The target is an immunity protein from Pseudomonas.

Target sequence: MEAFECVSRSKSSTAKLEQAVRQENLRDLLSVLAIGLAFPSIDTLFGRYRFEVIARGELWRTYEELFREGVLAEGNAAVAIPGPNWEIPEFMIDKRYEE

Starting nanobody, numbered sequentially rather than by an antibody scheme: EVQLVESGGGVVQPGGSLRLSCVASRIISSIDFMAWYRQTPGNQRDWLATILINIFIFYADSVKGRFTVSRDNAKNTVYLQMNSLRPEDTALYYCRDIQHDYWGQGTLVTVSS

All structures and outcomes here are computed predictions, not measurements.

For the I98V variant, the predicted interface binds about the same as the starting design, which stays the reference. The shorter CDR3 side chain rests against target I35, but the start has no reliable placement on the target to compare it with.

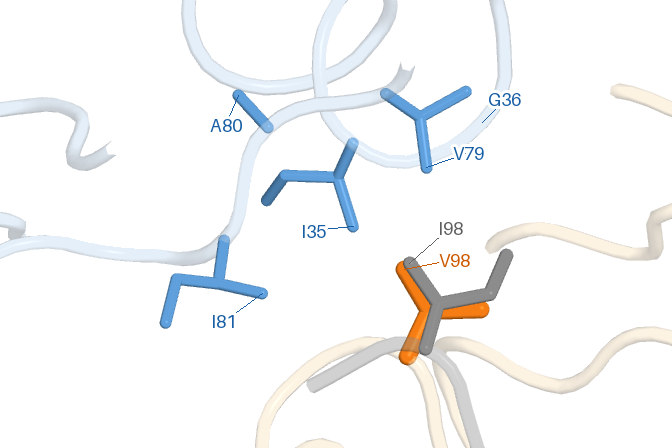
I98V near target I35, G36 and V79, with the old side chain gray, the new one orange and target residues blue. These views use one predicted model apiece and draw its polar contacts as dashes; the text follows the consensus of the predictions, so the two can differ.

What I55L+F56L+R96V does to predicted binding is weaken it. The swaps reshape two hydrophobic CDR2 residues and remove a CDR3 charge. Neither design docks convincingly, so contacts cannot explain the loss, and no single swap can be blamed.

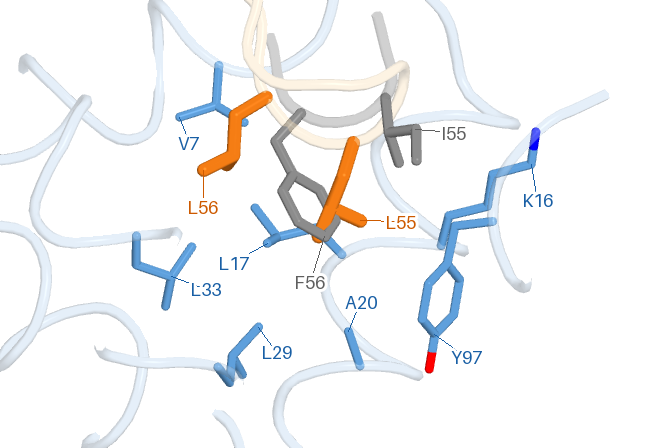
I55L and F56L with target K16, L17, L29, L33 and Y97.

With Y59S, the predicted binding call is essentially unchanged relative to the reference. Trading this CDR2 aromatic ring for a small polar group leaves the placement unresolved, and the swap is not kept.

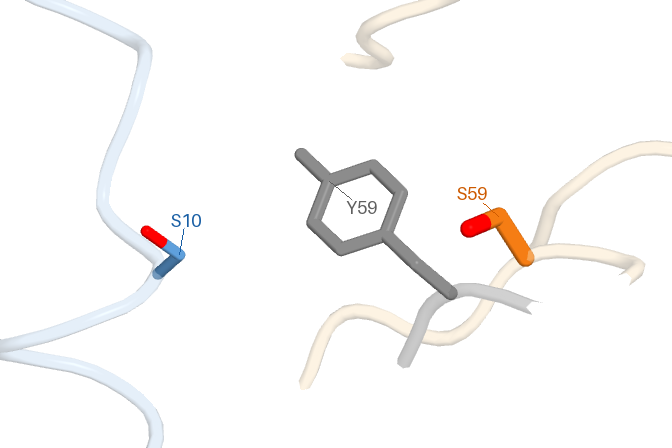
Y59S beside target S10.

N54G, compared with the reference, produces tighter predicted binding. The binder now has a defined pose, although G54 itself makes no consistent contact. Glycine may let CDR2 bend in a way that presents its hydrophobic neighbors to the target. This variant becomes the reference.

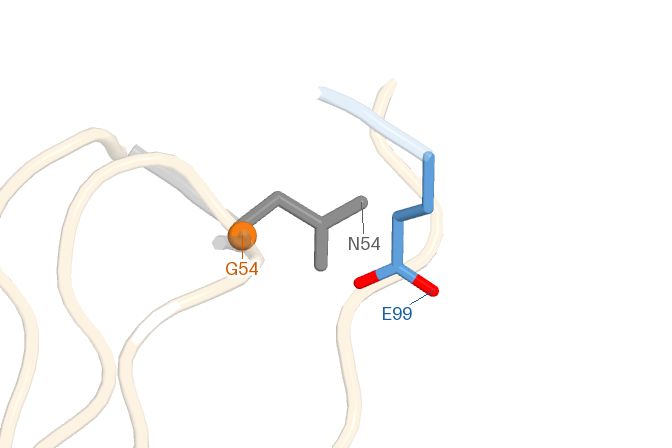
N54G beside target E99.

Scoring of F33W places its predicted binding far below the reference. In CDR1, F33 lies against the hydrophobic target residues V32, I35 and W86. With tryptophan there is no dependable pose, suggesting that the larger ring does not fit.

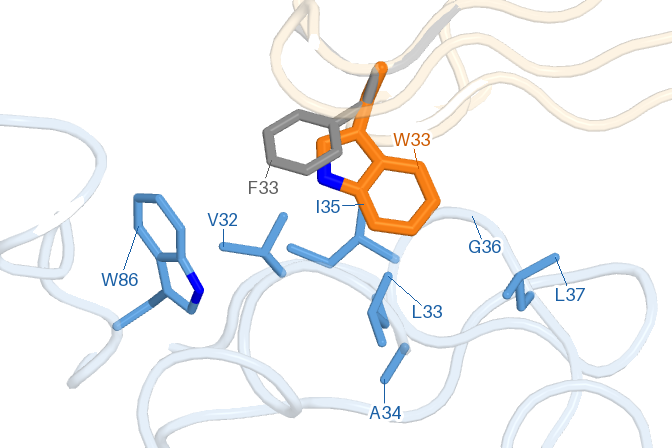
F33W laid onto the earlier design's pose, with target V32, I35 and W86.

Put simply, F56L is predicted to make the binder stick much less tightly. The CDR2 phenylalanine contacts target L17, A20 and Y97, and with leucine the docking becomes uncertain. Leucine is also hydrophobic, so the ring's size and flat shape probably matter.

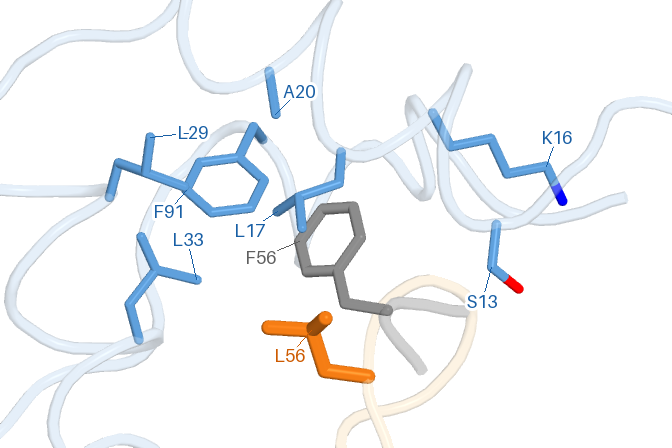
F56L among target L17, A20, L29, L33 and F91.

For the I55N variant, the modelled interface binds worse. I55 in CDR2 sits against target K16, Y97 and E98 and makes a backbone hydrogen bond to target S13, whereas asparagine only grazes S13. New contacts from binder I53, F56 and D101 apparently cannot make up for the lost nonpolar packing.

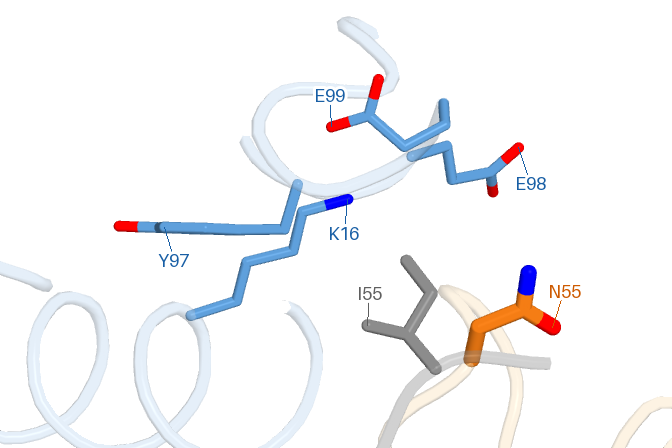
I55N with target K16, Y97, E98 and E99.

The predicted effect of I98L on binding is to strengthen it. Both CDR3 side chains touch target I35, while binder F33 gains target M92 and binder I55 now packs against target S13. Since valine made no clear difference earlier, leucine's different branching may help the binder seat itself. L98 joins G54 in the reference.

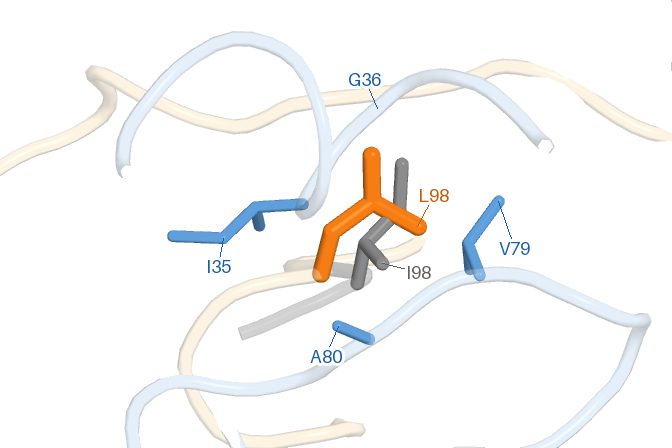
I98L with target I35, G36, V79 and A80.

For F33Y+I57P+Y59I, the predicted call is much weaker binding than the reference, and the pose is no longer reliable. F33 had been touching target V32, I35, W86 and M92, while in CDR2, I57 only brushed target S13 and Y59 had no lasting partner. A hydroxyl in a hydrophobic patch or a proline in the CDR2 backbone could be responsible, but the swaps are not separated.

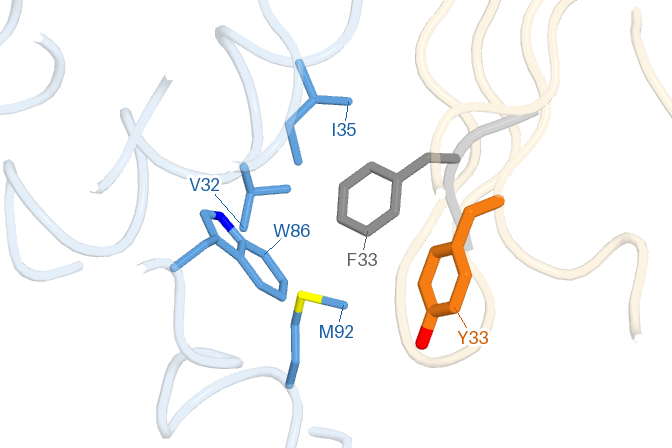
F33Y with target V32, I35, W86 and M92.

I31T gives roughly equivalent predicted binding and is not kept. Neither side chain at this CDR1 position holds a contact, which may explain the tolerance. Elsewhere, binder I55 trades target S13 for E98, and binder T50 leaves target G36.

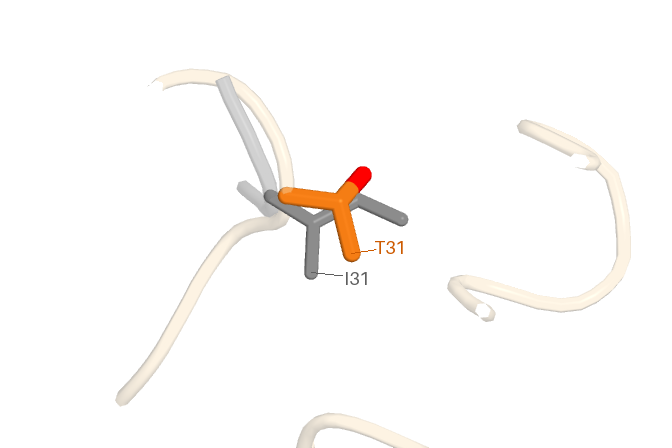
I31T, with no target residue close enough to be drawn.

D101V falls far below the reference in predicted binding. The CDR3 aspartate hydrogen-bonds to target N76, which a valine side chain cannot do. Binder R71 also loses its salt bridge to target E98, and binder I55 its packing against target S13, so the effect seems to spread across the interface.

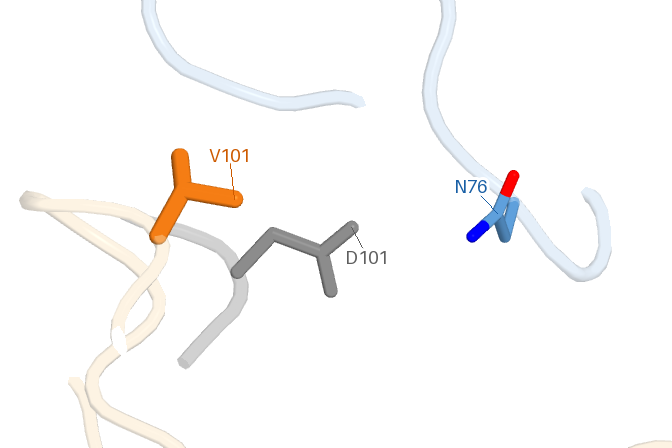
D101V beside target N76.

F33P is expected to make the binder stick more tightly. Proline keeps target I35 and W86 but gives up V32 and M92, and the pose shifts. Binder I31 reaches target I88, framework W47 reaches target G36, and binder L52 reaches target I35. Binder D32 loses its contact with target M92 but escapes the like charge of target E98, and binder T50 leaves target G36. Given the tryptophan result, a compact residue probably allows a better overall fit. P33 is carried into the reference.

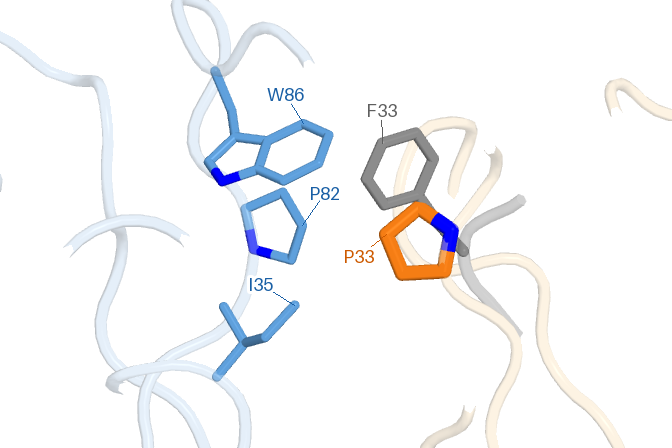
F33P with target I35, P82 and W86, the old binder laid onto the new pose.

For the I55F variant, the interface is predicted to bind far worse. I55 now nestles among target S13, K16, L17, Y97 and E99, with a backbone-to-backbone hydrogen bond to Y97. Phenylalanine leaves no trustworthy pose. Together with the asparagine result, this suggests a site that needs a nonpolar side chain of limited bulk.

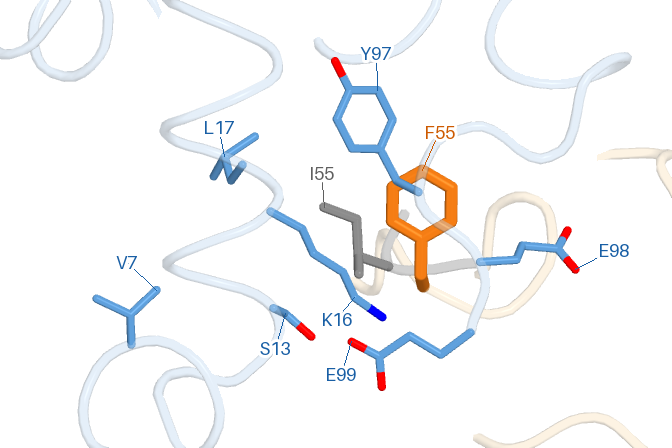
I55F with target S13, K16, L17, Y97 and E99.

What I53L does to predicted binding is weaken it sharply. I53 in CDR2 leans on target M92, and the leucine variant cannot be placed with confidence. The two side chains differ only in branching, and that lone contact does not explain so large a drop.

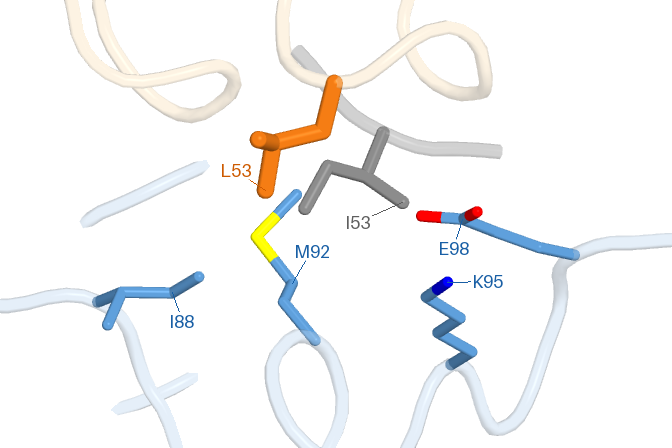
I53L with target I88, M92, K95 and E98.

With L52M, the predicted call is weaker binding than the reference. L52 in CDR2 touches target I35, W86 and M92. Methionine exchanges W86 for V32, and binder I53 picks up target K95. The patch stays covered, so the flexible, unbranched chain may simply fit it less snugly.

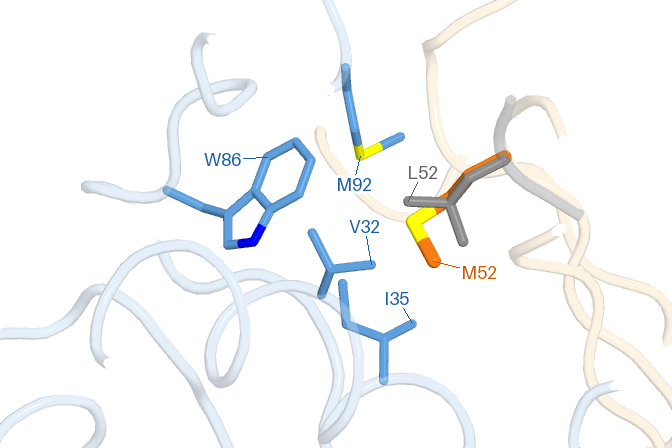
L52M with target V32, I35, W86 and M92.

G54N, compared with the reference, produces much looser predicted binding. Glycine only skims target Y97 and E98, and asparagine only skims target S13 and E99. The neighbors change more: binder I55 loses target L17 and its backbone bond to Y97, and binder L52 loses target W86, though a few hydrophobic contacts form elsewhere. This supports the idea that glycine acts through loop shape.

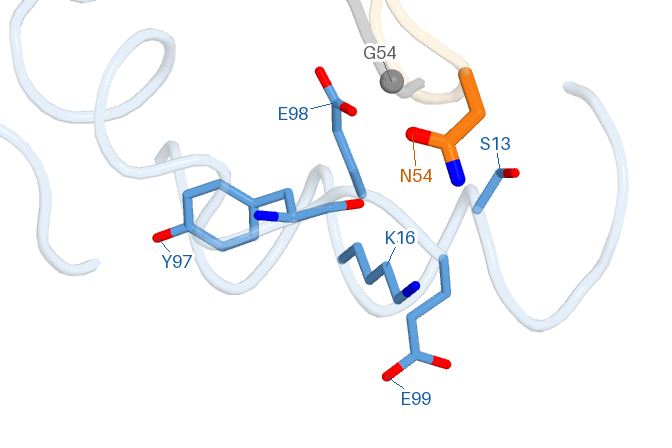
G54N with target S13, K16, Y97, E98 and E99.

Scoring of I53K puts its predicted binding far below the reference. A hydrophobic contact with target M92 gives way to a positive charge near target K95, where repulsion is likely. Binder I55 and F56 lose their hydrogen bond and packing, respectively, with target Y97, and framework K64 leaves target C6.

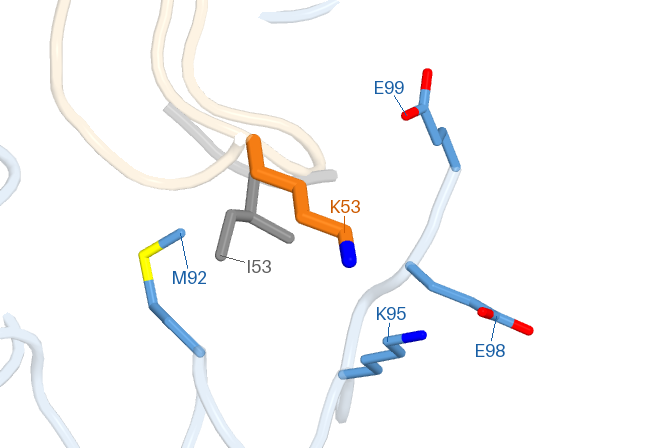
I53K with target M92, K95, E98 and E99.

In short, P33F+I53S+G54N is predicted to make the binder stick far less tightly. The pose shifts, with F33 meeting target I88 and M92 instead of I35 and W86. S53 trades target M92 for a hydrogen bond to E98, and N54 just grazes target E99. Binder L52 loses target I35 and W86 while gaining V32. Two of these swaps undo earlier gains, so serine cannot be judged on its own.

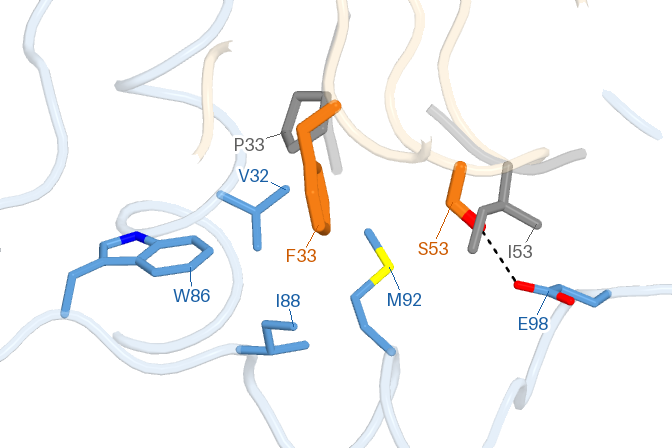
P33F and I53S with target V32, W86, I88, M92 and E98, the old binder laid onto the new pose.

For the S30D+I31T+I53G variant, the predicted interface binds better, and all three swaps are kept. In CDR1, T31 preserves the contact with target I88, while D30 brings a like charge near target E98 where serine had no regular partner. G53 retains only a light touch on target M92, and binder L52 moves from target I35 to V32 and I88. Extra room or flexibility in CDR2 may outweigh the charge repulsion, but no swap can be credited alone.

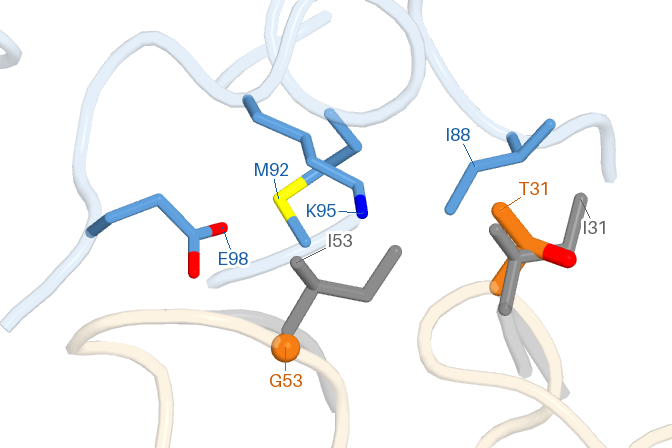
I53G and I31T with target I88, M92, K95 and E98.

That variant is the best overall, with a confidently modelled interface and predicted binding far better than the start. It carries S30D+I31T+F33P+I53G+N54G+I98L.

Final sequence: EVQLVESGGGVVQPGGSLRLSCVASRIISDTDPMAWYRQTPGNQRDWLATILGGIFIFYADSVKGRFTVSRDNAKNTVYLQMNSLRPEDTALYYCRDLQHDYWGQGTLVTVSS

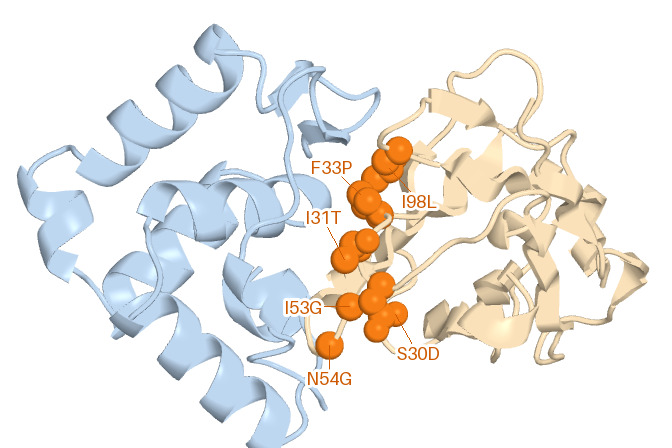
The final complex, with the target pale blue, the binder pale orange and side chains that differ from the start as orange spheres.

The predictions favor a largely hydrophobic interface led by CDR2. Binder position 56 does best with phenylalanine, which ends up among target L29, V32, L33, F91, M92 and Y97. Position 55 favors isoleucine, set against target S13, K16 and L17 with its backbone bonded to Y97. Position 52 prefers leucine to methionine against target V32, I88 and M92. Binder F58, untested here, covers target V7, L33, G36 and L37.

Around that core, the predictions favor glycine at binder position 54, a compact proline at 33 against target I35 and W86, and leucine at 98, finally beside target P82. Binder W47 and Q99, also untested, add packing against target G36 and V79 and a hydrogen bond to the backbone of target W86, respectively. Glycine at 53 is supported only in combination with D30 and T31.

The predictions disfavor a large ring at binder position 33, asparagine or phenylalanine at 55, leucine at 56, asparagine at 54, and leucine or lysine at 53. They also disfavor valine in place of binder D101, although its hydrogen bond to target N76 belongs to an earlier pose.